Substitutions in a minibinder against a DUF5071 domain-containing protein

Target, from Gammaproteobacteria: MKKQQSGCGSGSVKGFSTGSLYGIYTMRLVPVDKFDDEACENMMAASNEDLVPYIDDLLECLQDLNWPIAGPVSERLSTLGVELVKPVLDVLNSDDDVWKYWIVSHFLYQVEKEVFQLCRFKLNSIKLHPTKGEVEEEVHDVVCELLLARKTA

Starting binder, 67 residues: SRAEVREILRRFRAGEPLSEDELVRLFLDGDPSPREWRALRQRMRRDLPDSPAYRAAVRERIRRYRQ

This is the structural model for those sequences.
């Protein structure tokens, strides 16, 4: 599999990591496709503060953990704090059960315990009252596994 | 082929009608942006409710990851 999509958009104004001083463009922080290693490298090097505005966009990189960028994005993003909670809950409250599967089965194992604890009420809701789609797409199964694995967070 | 998948992606971006086989092929082999992946699944849920091919495609991605 080719990992390389680097070089696209170099000098793009989409990189809001810092350094926007009188028209200076900063590095791109959000991969544009599954193989955008350049943005991924920039994202991994950016501070937590610089990543916060992009949490929603970066969670969109976690729609399939087979993507070359997904592992690095998941690992880097998981070190953020409570700023993750609302964006994660927005995914868990959506009807995109495929996306929920990957967030639950991978990302939520990596988040810090305070973040996990703040998501626990929604995970328990899925455990007790799954939708038809959550059952069919194995979201219920992986939620139950996660809650057992992270019983003490 | 890659050329066929690129043409399917172009038609997807243009909002053109796509068959079940074309949507599944784009899902398994395509290279849309992350936001376009959300749109693709939303379209597949709308156009392919209860599709065994869609469910099989999703399970194949999980199987591939667990391998």
């Amino acid at each position: 599999m080719k990992k390389q999509q680097s070089g696209c958009g170099s000098g793009s104004v989409k990189g809001f990591s810092t350094g926007s001083l009188y028209g200076i463009y900063t590095m791109r922080l959000v991969p544009v496709d599954k193989f955008d290693d350049e943005a991924c490298e920039n994202m991994m090097a950016a501070s937590n503060e610089d990543l916060v505005p992009y949490i929603d966009d970066l969670l969109e990189c976690l729609q399939d953990l087979n993507w070359p960028i997904a592992g690095p994005v998941s690992e880097r993003l998981s070190t953020l704090g409570v700023e993750l909670v609302k964006p994660v809950l927005d995914v868990l409250n959506s009807d995109d059960d495929v996306w929920k599967y990957w967030i639950v089965s991978h990302f939520l194992y990596q988040v810090e315990k305070e973040v996990f604890q703040l998501c626990r009420f929604k995970l328990n809701s899925i455990k007790l009252h799954p939708t038809k789609g959550e059952v069919e797409e194995e979201v219920h199964d992986v939620v139950c596994e996660l809650l057992l694995a992270r019983k003490t967070a | 082929s890659r050329a066929e998948v690129r043409e399917i992606l172009r038609r997807f971006r243009a909002g053109e009608p796509l068959s079940e086989d074309e949507l599944v092929r784009l899902f398994l082999d395509g290279d849309p942006s992350p936001r376009e992946w959300r749109a693709l699944r939303q379209r597949m849920r709308r156009d392919l409710p209860d599709s065994p091919a869609y469910r099989a495609a999703v399970r194949e991605r999980i199987r591939r990851y667990r391998q």

The site combines acidic target residues (D57, E60, D64, D95, D96) with nonpolar and aromatic ones (L65, W67, V98, W99, Y101, W102). The binder meets it with helices 3 and 4 and the loop before helix 3. Every structure and outcome here is a computed prediction, with no laboratory measurement behind it. Each step modifies the incumbent, the best design so far.

Step 1 is R45M/R64Q/R66Y. R45 forms salt bridges with target D95 and D96, R64 grazes target N66, and R66 hydrogen-bonds to target Y101. Given these substitutions, the variant is expected to fall far short of the incumbent in binding. The pose shifts and the new side chains make only glancing contact. Uncharged methionine cannot pair with the aspartates, a likely part of the cost.

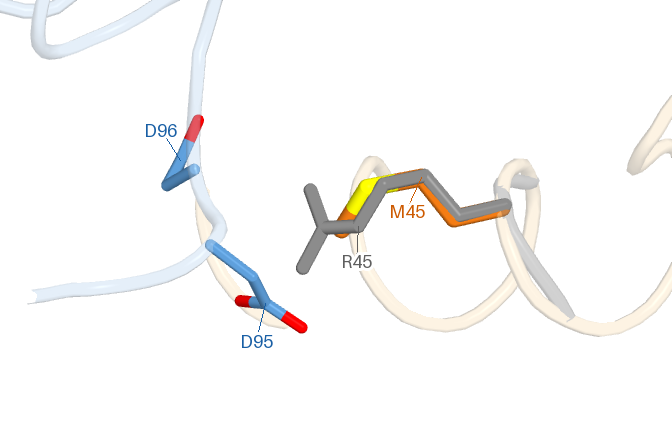
R45M beside target D95 and D96, with the old side chain gray, the new one orange and target residues blue. The close-ups each come from a single predicted structure, whose polar contacts are dashed; the text goes by what most predictions agree on, which may be fewer bonds.

Step 2 is S33M/W37M/R61F. S33 brushes target V32, W37 lies against target K34 and W67, and R61 pairs with target D64. Following this change, the binder is predicted to bind much less tightly. No reliable pose emerges, so any cause is a guess, but phenylalanine offers D64 no charge.

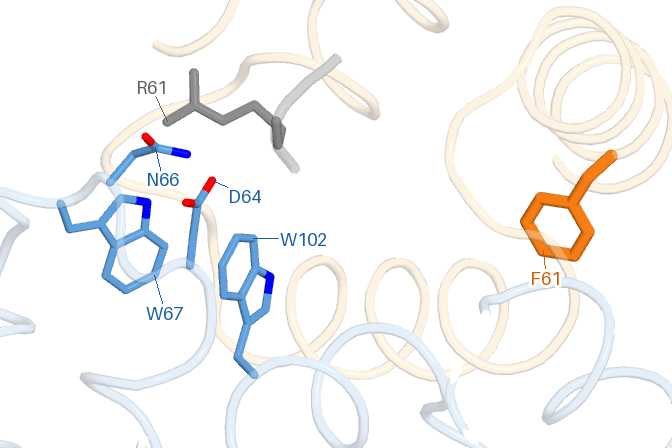
R61F overlaid on the incumbent's pose, near target D64, N66, W67 and W102.

Step 3 is D31E/R35E. D31 touches target F35 and sits near the like charge of target D33, while R35 bridges target D57 and E60. Predicted affinity weakens sharply. The variant cannot be placed with confidence, plausibly because E35 brings a negative charge to those two carboxylates.

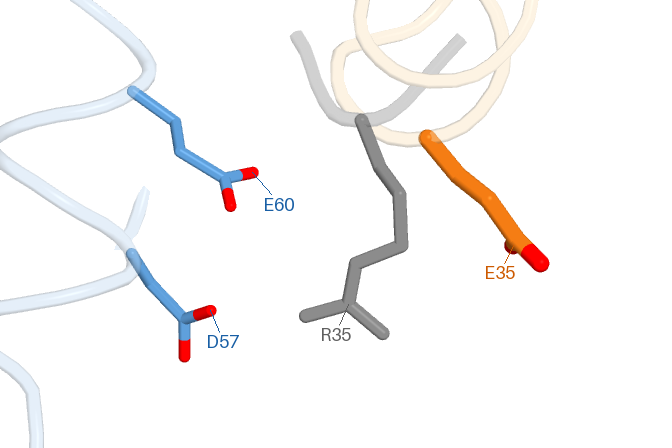
R35E with target D57 and E60.

Step 4 is R35S/R41K/Y65F. Besides the R35 salt bridges, this affects R41, which contacts target Q63, D96 and V98, and Y65, which rests on target L65 and W102 and hydrogen-bonds to H106. As far as modelled binding goes, the set is strongly detrimental. The pose is uncertain. Serine's lack of charge is the likeliest culprit, since the other two substitutions are conservative.

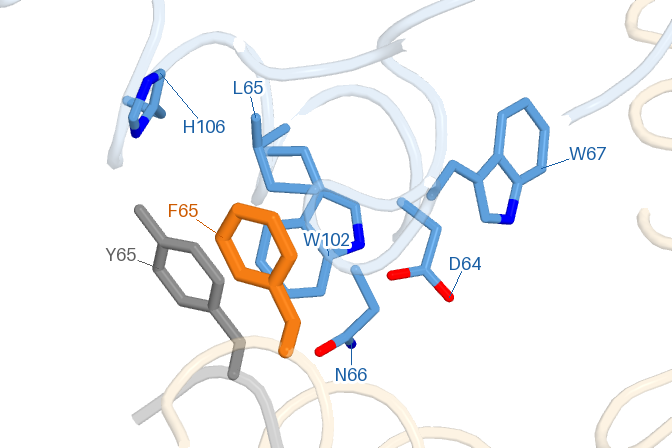
Y65F overlaid on the incumbent's pose, near target L65, N66, W102 and H106.

Step 5 is R41T/I62T. R41 pairs with target D96, and I62 nestles against target Y101 and W102. The substitutions severely compromise predicted affinity. There is no dependable pose to inspect, though threonine removes charge at one position and nonpolar surface at the other.

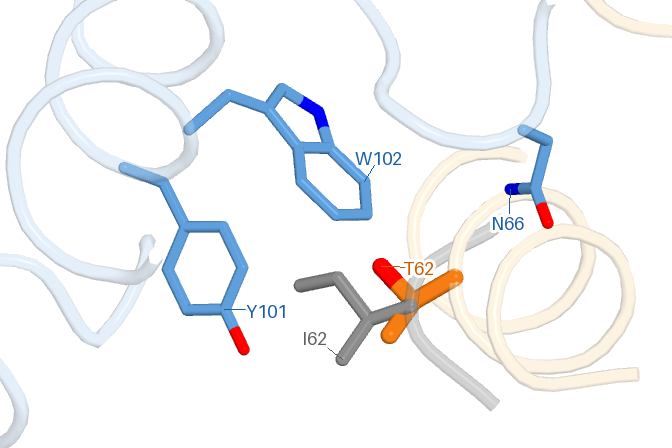
I62T overlaid on the incumbent's pose, near target N66, Y101 and W102.

Step 6 is S33L/R41H. S33 scarcely meets target V32, whereas R41 engages target Q63, D96 and V98. The variant is expected to trail the incumbent by a wide margin. Its placement is unresolved. Histidine, shorter and mostly neutral, is probably a poor partner for D96.

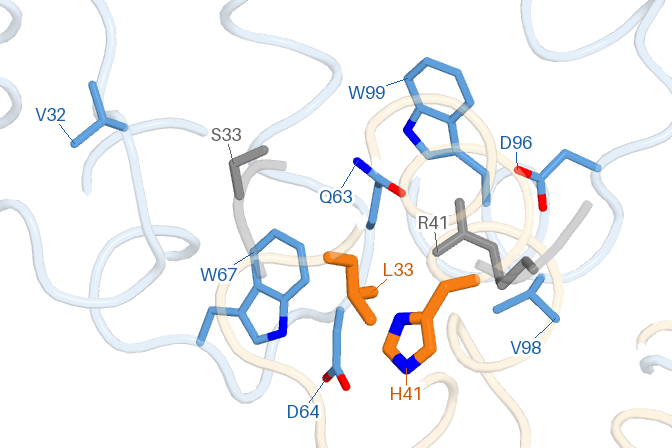
R41H and S33L overlaid on the incumbent's pose, near target V32, Q63, D96 and V98.

Step 7 is G30P/R41F. The G30 backbone hydrogen-bonds to target K34, and R41 bonds to target Q63 and D96. This binder is predicted to hold the target far less tightly. No convincing complex forms. Proline may constrain the loop, and a phenyl ring can make neither of arginine's polar bonds.

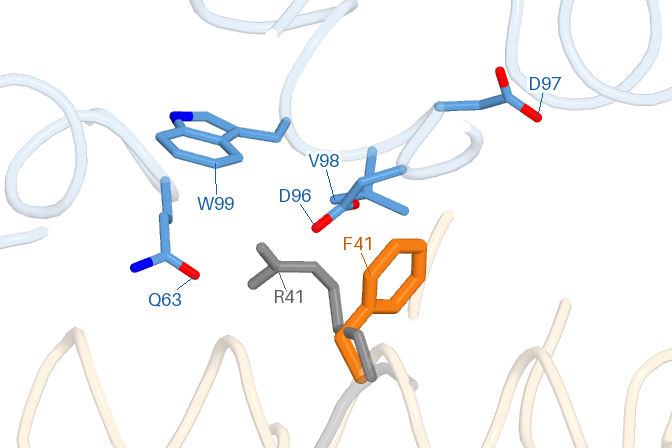
R41F overlaid on the incumbent's pose, near target Q63, D96, V98 and W99.

Step 8 is S33V/R41K, again at the light contact with target V32 and the salt bridge to target D96. Computed affinity drops steeply. The pose is again unreliable, and the starting contacts do not explain why, since lysine keeps the charge and S33 does little.

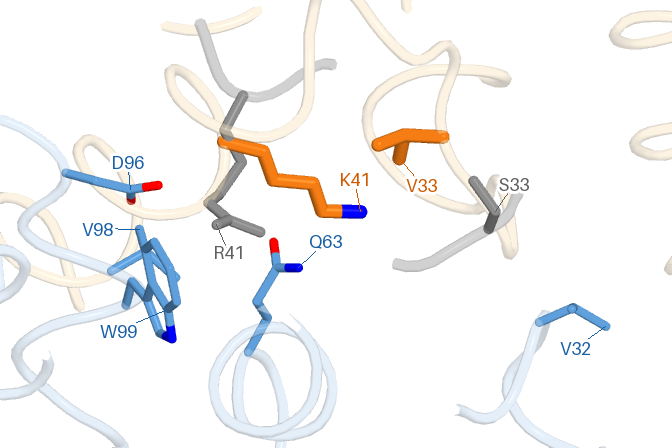
R41K and S33V overlaid on the incumbent's pose, near target V32, Q63, D96 and V98.

Step 9 is P34M/R45N. P34, in helix 3, sits on target E60 and W67, and R45 pairs with target D95 and D96. For predicted binding, the pair is very detrimental. M34 reaches target V32, D33, K34 and C61, but N45 only grazes D96, and binder R35 loses its salt bridges. The lost charge pairs probably outweigh the new packing.

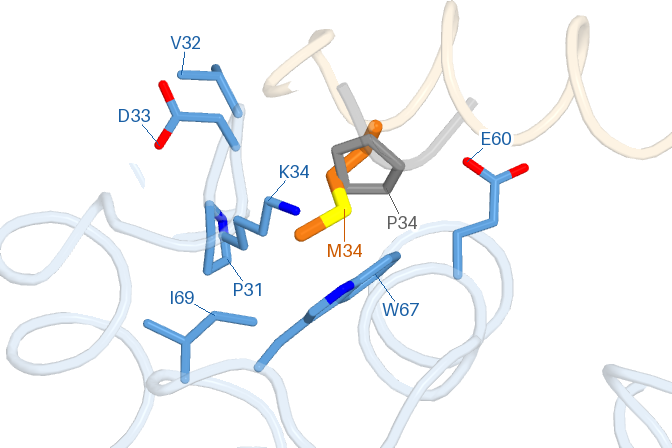
P34M among target P31, V32, D33, K34, E60 and W67.

Step 10 is P34I/Y65F. P34 contacts target E60, Q63 and W67, and Y65 contacts target L65, N66, W102 and H106. The substitutions boost predicted affinity, and this variant becomes the incumbent. I34 keeps proline's contacts, adds packing on target P31, V32 and D33, and forms a backbone hydrogen bond with V32, plausibly through the amide hydrogen that proline lacks. F65 gives up the H106 bond but stays on L65 and W102. Fuller packing may explain the gain, though neither substitution is tested alone.

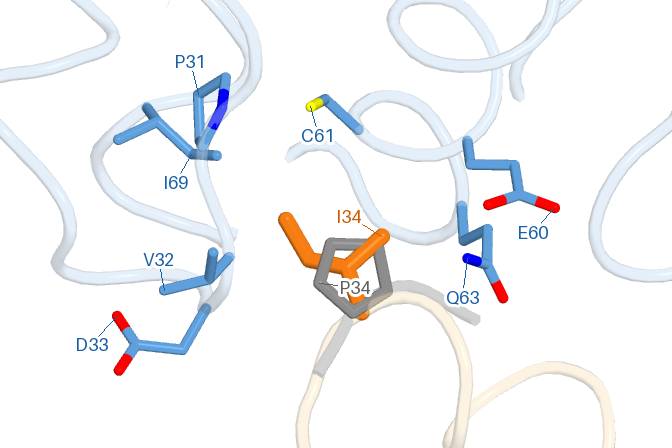
P34I among target P31, V32, D33, E60, C61 and Q63.

Step 11 is R38V/Y54W. R38 pairs with target E60 and lies on W99, while Y54 skims target V98 and E137. Given these substitutions, the variant is expected to fall well below the incumbent. V38 retains only packing on E60, and W54 finds no stable partner. Valine seems to lack both the reach and the charge needed here.

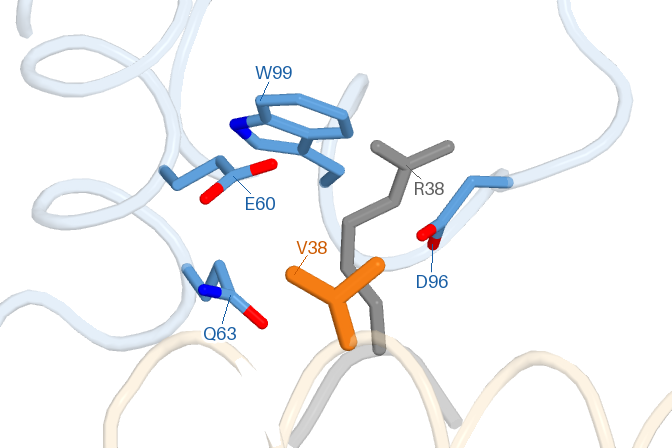
R38V with target E60, Q63, D96 and W99.

Step 12 is G30W/F65V. G30 now only brushes target K34, and F65 rests on target L65, N66 and W102. Much looser binding is predicted. W30 makes no lasting contact, and V65 keeps the same neighbours but loses the backbone hydrogen bond to N66. Binder R38 and R41 also lose some packing, suggesting a less snug fit overall.

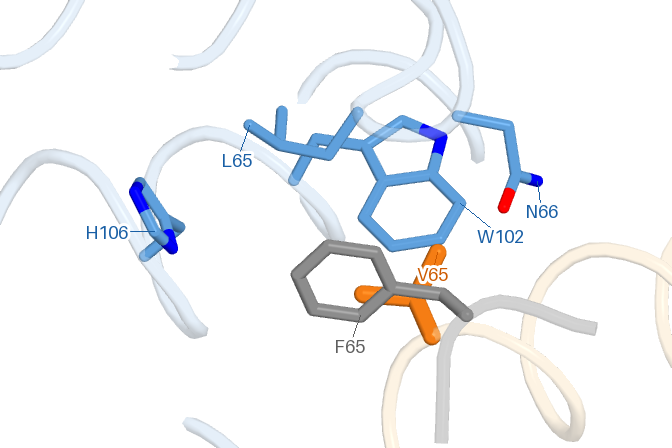
F65V with target L65, N66, W102 and H106.

Step 13 is D31Q/I62L. In the incumbent, D31 forms a salt bridge with target K34, and I62 lies against target Y101 and W102. Modelled affinity weakens greatly. Q31 keeps a hydrogen bond to K34, and L62 touches the same rings. The lost charge or altered branching may matter, but the contacts hardly account for so large a drop.

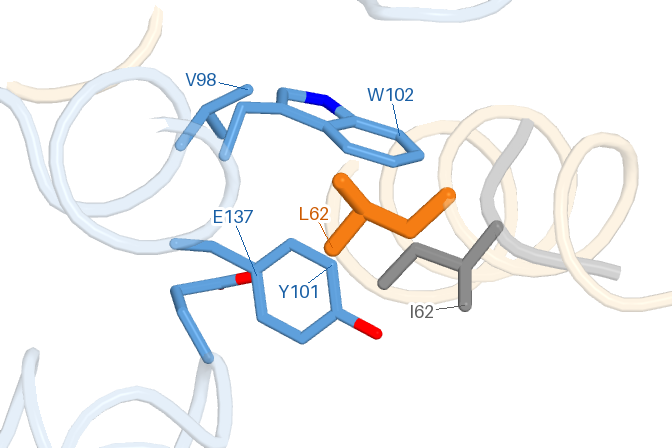
I62L with target V98, Y101, W102 and E137.

Step 14 is R41G/R59V. R41 spans target Q63, D96 and V98, while R59 now just grazes target E138. In predicted binding, the pair is highly detrimental. No trustworthy pose results. Glycine removes the whole side chain and may also destabilize helix 3.

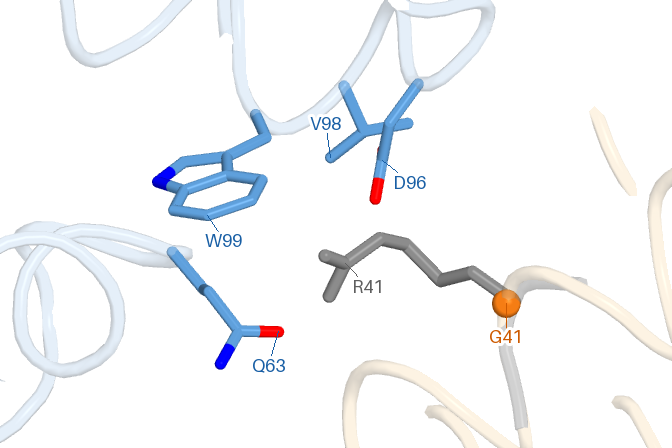
R41G overlaid on the incumbent's pose, near target Q63, D96, V98 and W99.

Step 15 is S33T/W37F/R41K. S33 brushes target V32 and D33, W37 leans on target W67, and R41 contacts target Q63, D96 and V98. The substitutions raise predicted affinity, and all three pass into the new incumbent. T33 packs against V32, F37 against both Q63 and W67, and K41 preserves the Q63 hydrogen bond and D96 salt bridge. Closer nonpolar fit with the charge retained is a plausible reason. R41K also appears in steps 4 and 8, so its effect seems to depend on the surrounding residues.

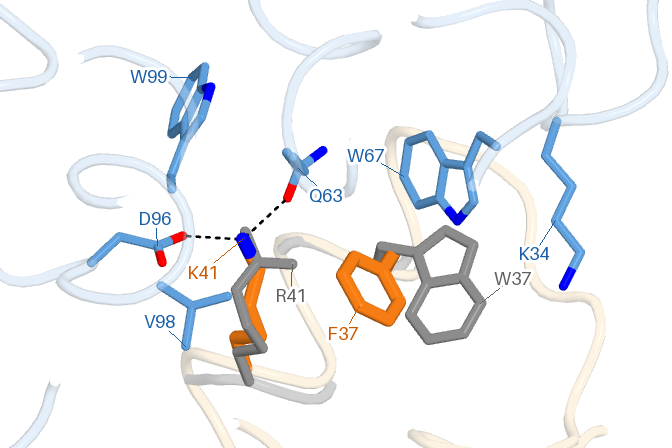
R41K and W37F with target K34, Q63, W67, D96, V98 and W99.

Step 16 is K41Y/I62R. K41 bonds to target Q63 and D96, and I62 sits on target Y101 and W102. The variant is expected to rank far behind the incumbent in binding. R62 gains salt bridges to target E137 and E138, but Y41 only packs, and binder R45 also loses D96. The new charge pairs apparently cannot make up for leaving D96 unpaired.

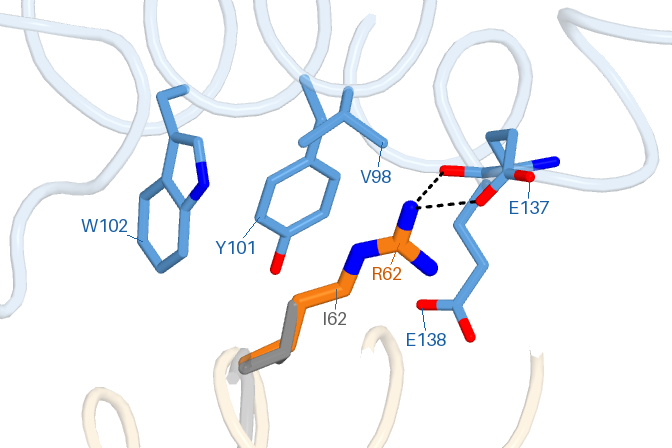
I62R with target V98, Y101, W102, E137 and E138.

Step 17 is R38L/R61Y. R38 pairs with target E60 and R61 with target D64. Following this change, the binder is predicted to bind far more weakly. Its position on the target is unclear, probably because both acids lose their positive partners.

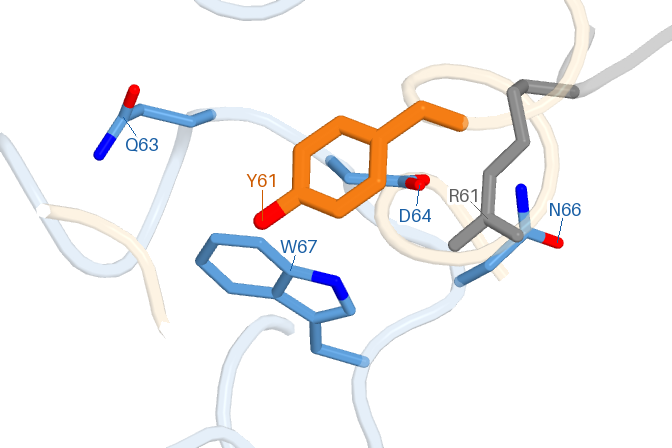
R61Y overlaid on the incumbent's pose, near target Q63, D64, N66 and W67.

Step 18 is R35N/R55H/F65M. R35 bridges target D57 and E60, R55 pairs with target E136, and F65 rests on target L65, N66 and W102. Expected affinity falls markedly. N35 hardly reaches E60, H55 trades its salt bridge for a hydrogen bond to target E137, and M65 no longer packs on N66. Lost charge pairing is again the likely main cost.

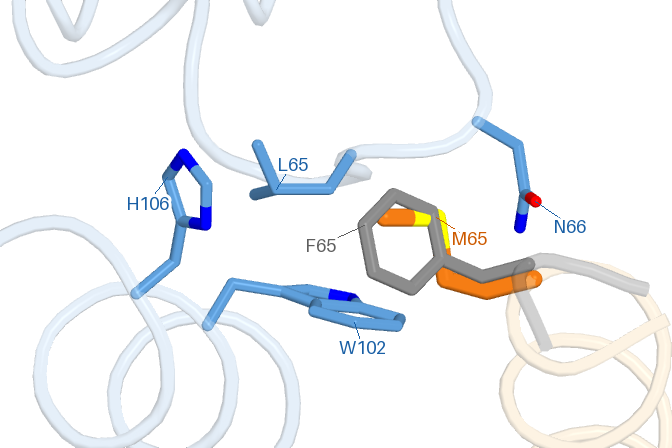
F65M with target L65, N66, W102 and H106.

The best design is that of step 15, carrying S33T/P34I/W37F/R41K/Y65F. Its interface is confidently modelled, and it is predicted to bind far better than the start.

Final binder: SRAEVREILRRFRAGEPLSEDELVRLFLDGDPTIREFRALKQRMRRDLPDSPAYRAAVRERIRRFRQ

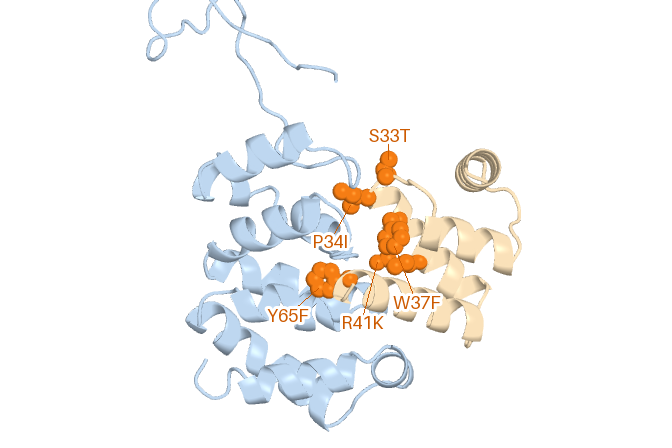
The final complex, with the target pale blue, the binder pale orange and the side chains that differ from the start as orange spheres.

The predictions favor long, positive side chains facing this target's acids: binder R35 at D57 and E60, R38 at E60, K41 or R41 at D96, R45 at D95 and D96, and R61 at D64. Binder R55 and D31 add pairs with target E136 and K34. Alongside these charges they favor close packing, with binder T33 on target V32, I34 between the target's P31–D33 loop and W67, F37 on Q63 and W67, I62 on Y101 and W102, and F65 on L65 and W102.

They disfavor neutral or acidic replacements for those positive residues, even when new contacts appear elsewhere. Variants that replace binder G30 or I62, or put a nonaromatic residue at 65, also fare poorly. Since every step combines substitutions, these preferences are inferences from the overall pattern.